# Reading side-chain changes in an antibody Fv against a bacterial glutaredoxin

Target, a bacterial glutaredoxin family protein: MNLTLLGRQACHLCDKAADALAALRDEFHLVVTSVDIDGHDDLVRDFGVRIPVVLGPDGEVLAEGIVTEAKLAMEFGRLCE

Starting Fv: VH: QVQLVQSGAEVKKPGSSVKVSCKASGGLFSIYNYSWVRQAPGQGLEWMGWIMPLTGITNYAQKFQGRVIITADESSNTAYMELNSLKSEDTAVYYCAKREVERRYDDSGIYWEVKEIWGQGTMVTVSS VL: DIVLTQTPLSLPVSLGDQASISCRSSQSPLDSNGNSFLHWYLQKPGQSPKLLIYKVSNRLSGVPDRFSGSGSGTDFTLKISRVEAEDLGVYFCSQTTLDGIRTFGAGTKLELK

Co-folded model of the target and the binder:
Amino acid sequence: MNLTLLGRQACHLCDKAADALAALRDEFHLVVTSVDIDGHDDLVRDFGVRIPVVLGPDGEVLAEGIVTEAKLAMEFGRLCE
Amino acid sequence: QVQLVQSGAEVKKPGSSVKVSCKASGGLFSIYNYSWVRQAPGQGLEWMGWIMPLTGITNYAQKFQGRVIITADESSNTAYMELNSLKSEDTAVYYCAKREVERRYDDSGIYWEVKEIWGQGTMVTVSS
Amino acid sequence: DIVLTQTPLSLPVSLGDQASISCRSSQSPLDSNGNSFLHWYLQKPGQSPKLLIYKVSNRLSGVPDRFSGSGSGTDFTLKISRVEAEDLGVYFCSQTTLDGIRTFGAGTKLELK
């Protein structure tokens, strides 16, 4: 399952989201690409106050802001069902 | 509003290559998947592959693996599909399509809004 | 890879009839995740395809409520309660896997008797 994590450096919530994704990686066969939004002016405009943002395979936002392992596992379970 | 405008019709010889462009205007370019779908005259739809411009990640239909290259250029908001080693059976209209999926929040909770935008199509004719 | 089998391939109707189009996915019932990404399209003559139904039963904005999608497992149905002239064309089901592979059914031509 291909996912994208939108975040930035020096972002505590982004680090927690990355840790939560790493914990679920093997169970859900995740392939996570991390993107620093500061290289993309349009992403800063649209997501700058929303990060971290987890995007699904179709670019859909699966989780944002406070991203926990439990919330991600629920969302991934729905996609895998 | 989001629009997808494709490059013009092409006539190609067998064994050559074609590269079709798909320029997006409006909305976010980089976080959404851009699919390429073709339709031979009088036939159904055939998905070729997609790209997520932000990451450069692609997936190709097995039938086209090794012949298709899908790319994107964030600076011009343009996706490309290149099909190599053309044969007469590659004669078709080639479409690009973008699906925008957005999470919305209201009093009832979280829900998903979906819209999908298709380019106008590009006729590629492969003949000797 | 997933194969989508649509039946019928041609569906002659009179205006005002109910129409029903079936789509069967080659995934087993134990792999129910595939059905959550089952979609329906309409292609009118000379036009690009248009997405009607997202994830089995969710109508997109502007799609009349006479269209309904249903199904689970490997079997899915699109119903039109009262066919209008603007509904004529070719209907495709489509499925996306979790790794992003998409496929289309062969299409069902909805046409006047």

Numbering runs sequentially along each chain. Antibody residues carry a VH or VL label, and unlabelled residues belong to the target.

The site combines helices, strands and a loop containing acidic Asp58 and Glu60. At the start, CDR-H1 lies against Asp42, Asp46, Phe47 and Leu55, while CDR-H2 covers Thr4, Thr33, Val35, His40 and Leu43. CDR-H3 meets the acidic loop, and VL reaches Leu79 and Cys80 near the C-terminus. All structures and binding outcomes here are computer predictions, with nothing measured.

## 1. VH Leu28→Lys

This change is predicted to be harmful. In CDR-H1, the leucine rests against Asp42, Asp46 and Phe47. Lysine might seem a natural partner for the aspartates, but the mutant cannot be placed reliably on the target. Nonpolar contact with Phe47 probably matters more than charge pairing.

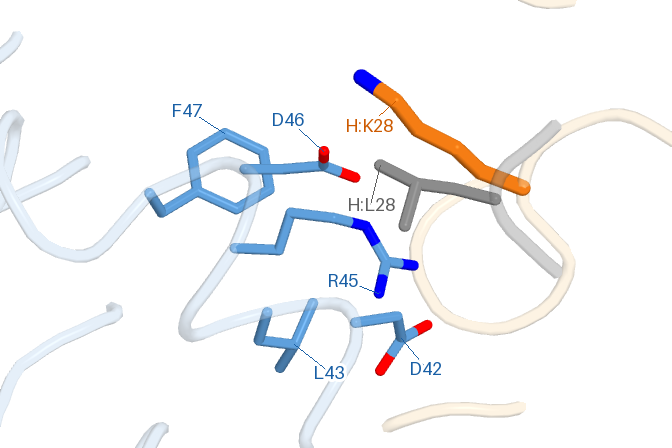
VH Leu28→Lys near Asp42, Asp46 and Phe47, with the old side chain gray, the new one orange and target residues blue. Here and below, any dashes link polar atoms that lie close in one sampled model; the text goes by what most predictions agree on, which may be fewer bonds.

## 2. VH Ile31→Leu/VL Asn35→His

Together, these are predicted to be harmful. VH Ile31 sits against Phe47 and Leu55, while VL Asn35 in CDR-L1 only grazes Glu81. The mutant's binding mode is uncertain. Moving the branch point of VH Ile31 could spoil a close hydrophobic fit, though the histidine may also contribute.

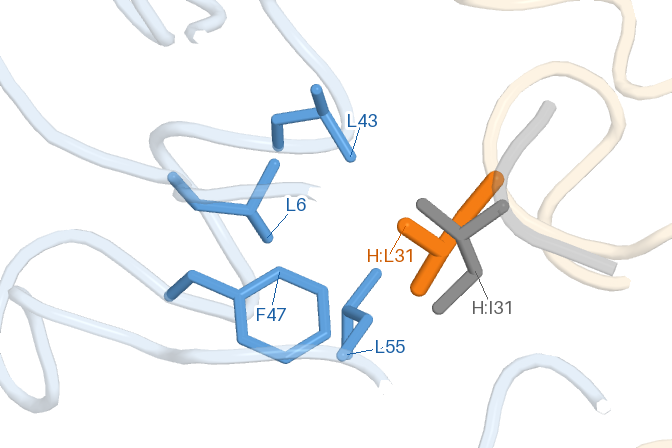
VH Ile31→Leu beside Phe47 and Leu55.

## 3. VL Ser36→Tyr

The tyrosine is predicted to be harmful. This CDR-L1 serine just brushes Leu79, and replacing it leaves no dependable model of the complex. A large ring may not fit here, or may disturb the loop.

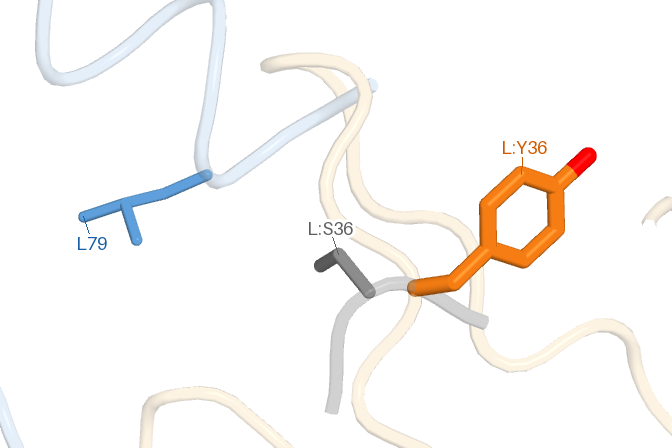
VL Ser36→Tyr near Leu79, with the mutant laid onto the earlier pose.

## 4. VL Asn33→Tyr

This swap is predicted to be harmless, about level with the best design so far. The CDR-L1 asparagine contacts Cys80, and tyrosine keeps that contact while also reaching Phe28. The added aromatic contact brings no clear gain, so the starting design stays.

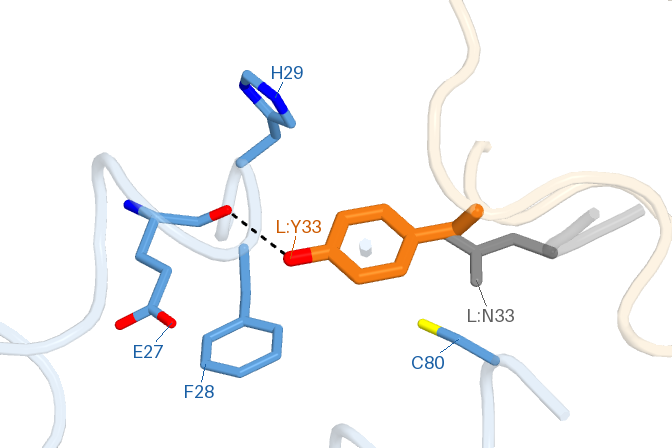
VL Asn33→Tyr near Phe28 and Cys80, with the old binder laid onto the new pose.

## 5. VH Thr55→Tyr/VL Asn33→Ile

The pair is predicted to be harmful. VH Thr55 in CDR-H2 lies against Thr33 on a target strand, and VL Asn33 touches Cys80. No convincing arrangement emerges for the mutant. Tyrosine could crowd the strand, or β-branched isoleucine could suit CDR-L1 poorly, but their effects cannot be separated.

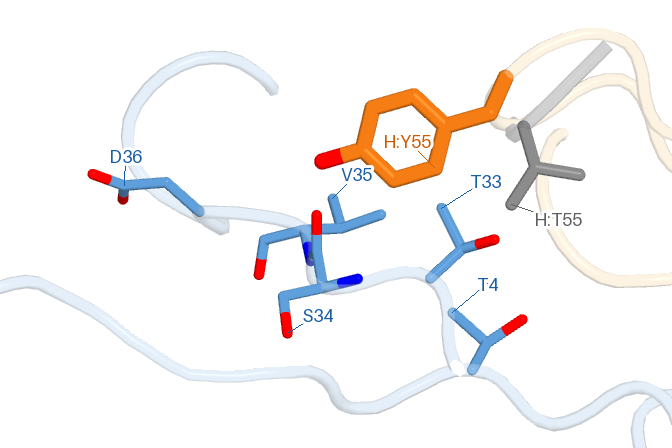
VH Thr55→Tyr near Thr4, Thr33 and Val35, overlaid on the earlier pose.

## 6. VH Val101→Lys

Lysine here is predicted to be helpful. The CDR-H3 valine touches Glu60 but offers nothing to its charge. Lysine lies along both Asp58 and Glu60 and forms salt bridges with them, so it likely helps by adding complementary charge while preserving packing. This mutant becomes the best design so far.

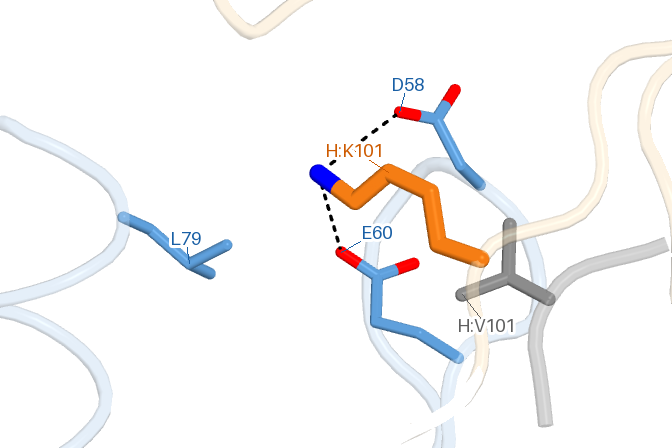
VH Val101→Lys beside Asp58 and Glu60.

## 7. VL Leu98→Tyr

Compared with the new best, this is predicted to be harmless. The CDR-L3 leucine now only skims Pro57, Leu79 and Cys80, whereas tyrosine settles against Met1 and Leu79. There seems to be room for a ring but little reward for it, and leucine is retained.

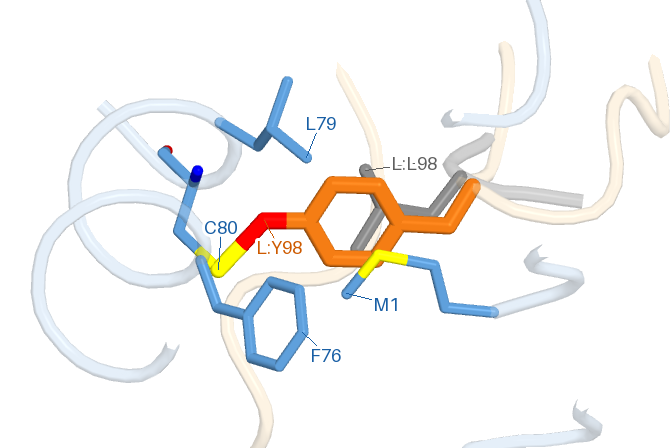
VL Leu98→Tyr near Met1, Leu79 and Cys80.

## 8. VH Ile57→Phe/VH Lys101→Ser

This combination is predicted to be very harmful. VH Ile57 in CDR-H2 hardly contacts Thr33, while VH Lys101 pairs with Asp58 and Glu60. The mutant has no trustworthy docked structure. A short, neutral serine cannot make those salt bridges, which is a plausible cause, although the bulky phenylalanine may share the blame.

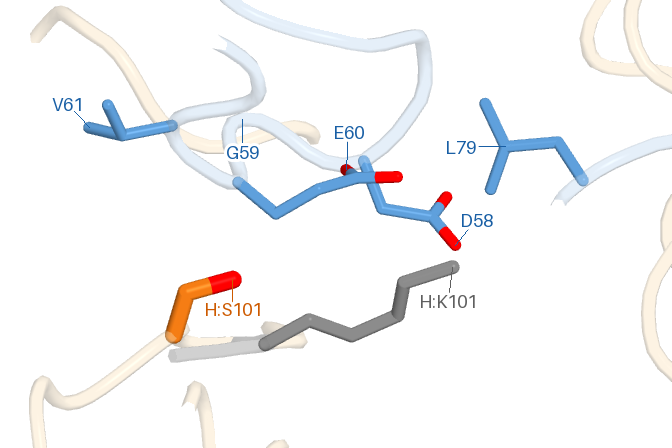
VH Lys101→Ser beside Asp58 and Glu60.

## 9. VH Ser30→Glu/VH Arg103→Lys

These changes are jointly predicted to be helpful. In CDR-H1, glutamate turns the serine's glancing contact with Leu43 into real packing, but brings a negative charge close to Asp42. In CDR-H3, VH Arg103 by now bridges to Glu75 while sitting near the like-charged Arg78, and lysine does the same.

The contacts do not clearly explain the gain, and neither change can be credited alone. Both go into the best design so far.

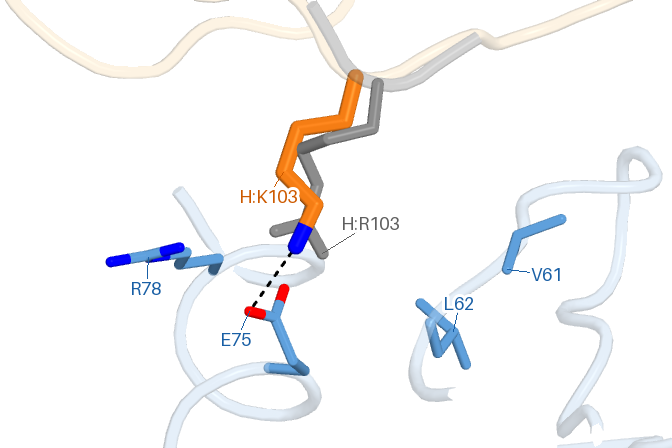
VH Arg103→Lys near Glu75 and Arg78.

## 10. VL Lys55→Ser

Shortening this side chain is predicted to be very harmful. The CDR-L2 lysine donates a hydrogen bond to the backbone of Leu79, near the end of a helix, where exposed carbonyls often welcome a positive group. Serine is probably too short to substitute, and the mutant's position on the target becomes uncertain.

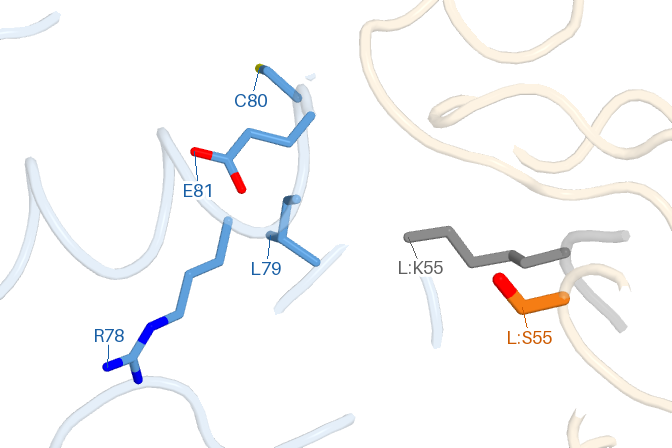
VL Lys55→Ser near Leu79, Cys80 and Glu81.

## 11. VL Asn35→Tyr

The prediction is that this change is helpful. At this stage, the asparagine touches Cys80 and hydrogen-bonds to its backbone. Tyrosine gives up the bond but keeps the packing. Its broad ring may cover the cysteine better, and an exposed hydrogen bond can be worth little when water competes for it. The tyrosine is carried forward in the best design so far.

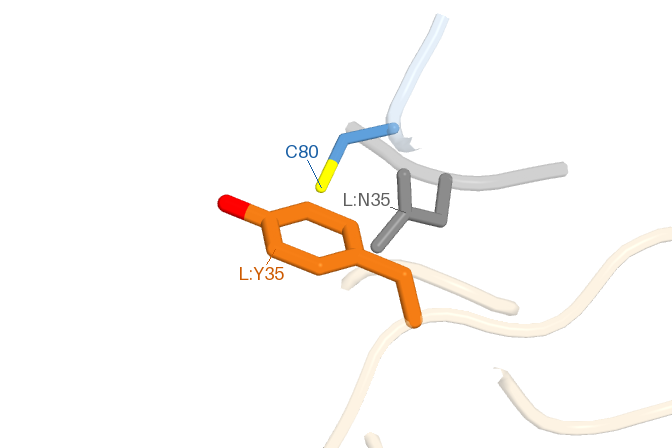
VL Asn35→Tyr beside Cys80, with the old binder laid onto the new pose.

## 12. VH Leu28→Glu/VH Glu30→Asn

This mutant's changes are predicted to be very harmful. Asparagine removes the like charge that VH Glu30 holds near Asp42, but the new glutamate puts an acid where leucine met Asp42, Asp46 and Phe47. The complex cannot be modelled with confidence. Lost hydrophobic contact and fresh repulsion are reasonable suspects, though the asparagine's effect is unknown.

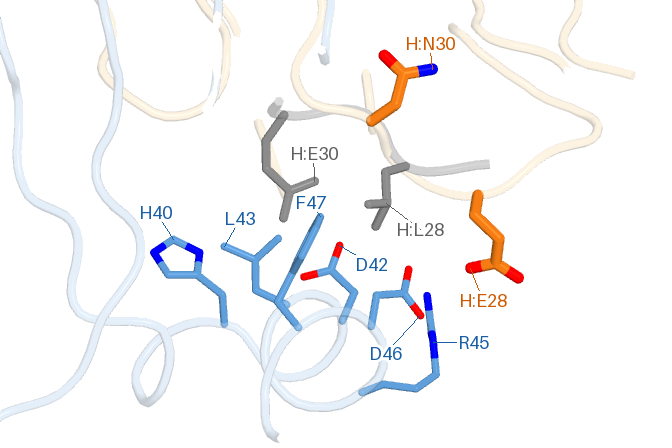
VH Leu28→Glu/VH Glu30→Asn near Asp42, Asp46 and Phe47, overlaid on the earlier pose.

## 13. VH Leu28→Ser

On its own, serine is predicted to be very harmful. The leucine's fit against Asp42, Asp46 and Phe47 gives way to an ill-defined binding mode. Mutants with a positive, a negative and now a small neutral residue here have all fared worse, which suggests that the position needs nonpolar bulk.

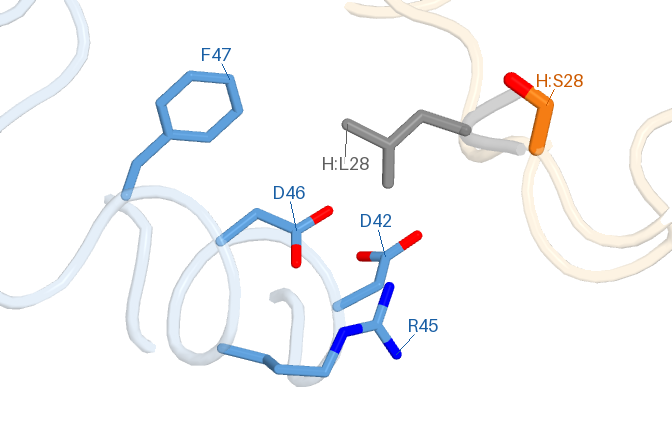
VH Leu28→Ser near Asp42, Asp46 and Phe47, overlaid on the earlier pose.

## 14. VH Ile31→Ser/VH Thr55→Tyr

Made together, these are predicted to be very harmful. Serine removes the hydrophobic side chain facing Phe47 and Leu55, and tyrosine adds bulk where threonine met Thr33. No reliable placement results. Both mutants containing VH Tyr55 lose ground, but each has another change, so the tyrosine's role remains unsettled.

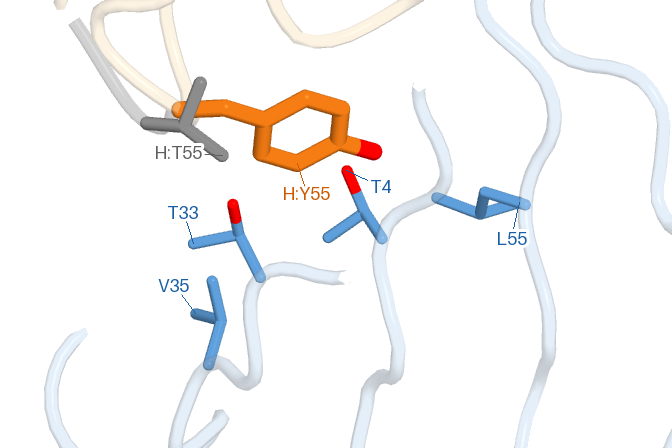
VH Thr55→Tyr near Thr4, Thr33 and Val35, overlaid on the earlier pose.

## 15. VH Leu54→Val/VH Ile57→Leu

This CDR-H2 pair is predicted to be harmless. The shorter VH Val54 keeps Val35 but loses His40 and Leu43, while VH Leu57 stays peripheral, just brushing Thr33.

Elsewhere, VH Thr55 gains contact with Thr4, and VH Glu74 hydrogen-bonds to His40. VH Tyr32 leaves Asp58 and Gly59, and VH Asn33 switches from its backbone to its side chain to bond with the Pro57 backbone. Gains and losses may roughly cancel, and neither change is kept.

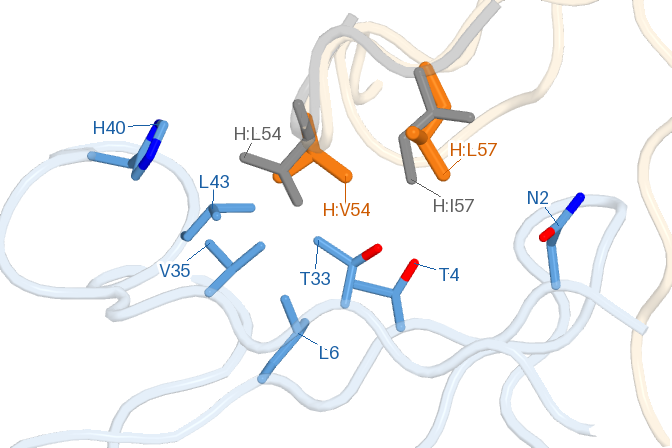
VH Leu54→Val/VH Ile57→Leu near Thr33, Val35, His40 and Leu43.

## 16. VH Ile110→Asn

Asparagine is predicted to be harmless, with no clear benefit. The CDR-H3 isoleucine makes only faint contact with Arg78, while asparagine hydrogen-bonds to it. That bond probably does little more than replace bonds to water, and the best design so far is unchanged.

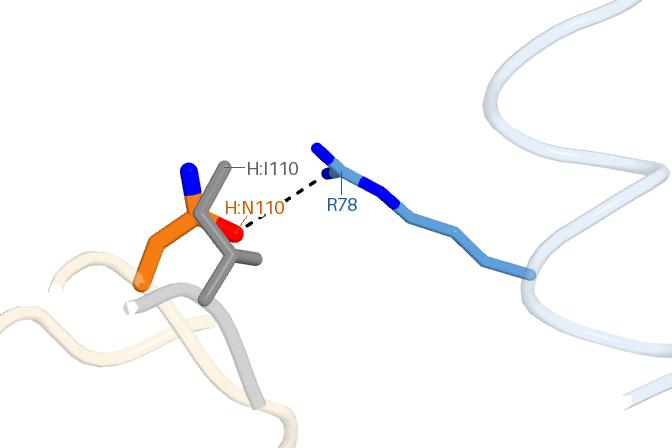
VH Ile110→Asn beside Arg78.

## 17. VH Ile31→Val

This small change is predicted to be very harmful. Valine, one carbon shorter, still touches Leu55 but no longer reaches Phe47. VH Leu28 also loses Asp46, VH Tyr32 loses Asp58, and VH Asn33 again trades its backbone bond to Pro57 for a side-chain one.

New contacts from VH Met52 to Thr4 and from VH Lys103 to the Leu62 backbone do not compensate. Given that the leucine and serine mutants also fared worse, albeit with other changes, isoleucine's exact length and shape seem to matter.

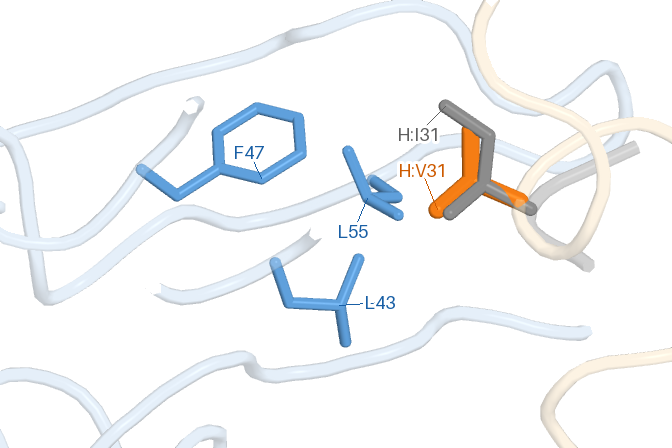
VH Ile31→Val beside Leu43, Phe47 and Leu55.

## The resulting design and what the target favors

The overall best is mutant 11, carrying VH Ser30→Glu/VH Val101→Lys/VH Arg103→Lys/VL Asn35→Tyr. It is predicted to bind far better than the starting Fv, with a confidently modelled interface.

Final Fv: VH: QVQLVQSGAEVKKPGSSVKVSCKASGGLFEIYNYSWVRQAPGQGLEWMGWIMPLTGITNYAQKFQGRVIITADESSNTAYMELNSLKSEDTAVYYCAKREKEKRYDDSGIYWEVKEIWGQGTMVTVSS VL: DIVLTQTPLSLPVSLGDQASISCRSSQSPLDSNGYSFLHWYLQKPGQSPKLLIYKVSNRLSGVPDRFSGSGSGTDFTLKISRVEAEDLGVYFCSQTTLDGIRTFGAGTKLELK

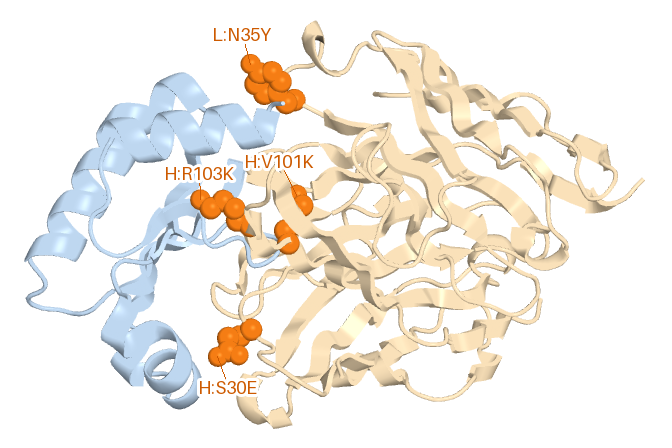
The whole final complex, with the target pale blue, the binder pale orange and side chains that differ from the start as orange spheres.

The predictions favor closely fitting hydrophobic side chains around Phe47, specifically VH Leu28 and VH Ile31. They favor a long positive side chain at VH position 101 to meet Asp58 and Glu60, within an interface where VH Arg99 also touches Asp58 and VH Trp112 lies against Glu60 and Leu62. At the target's C-terminus, they favor VL Lys55 bonding to the Leu79 backbone and an aromatic VL Tyr35 against Cys80. VH Glu30 and VH Lys103 are supported only as a pair.

They argue against polar or charged residues at VH position 28 despite the nearby aspartates, against trimming VH Ile31 or VL Lys55, and against a bulky ring at VL position 36. Tyrosine at VH position 55 is suspect, though never tested alone. Extra contacts at VL positions 33 and 98 or VH position 110 are tolerated but bring no clear predicted gain.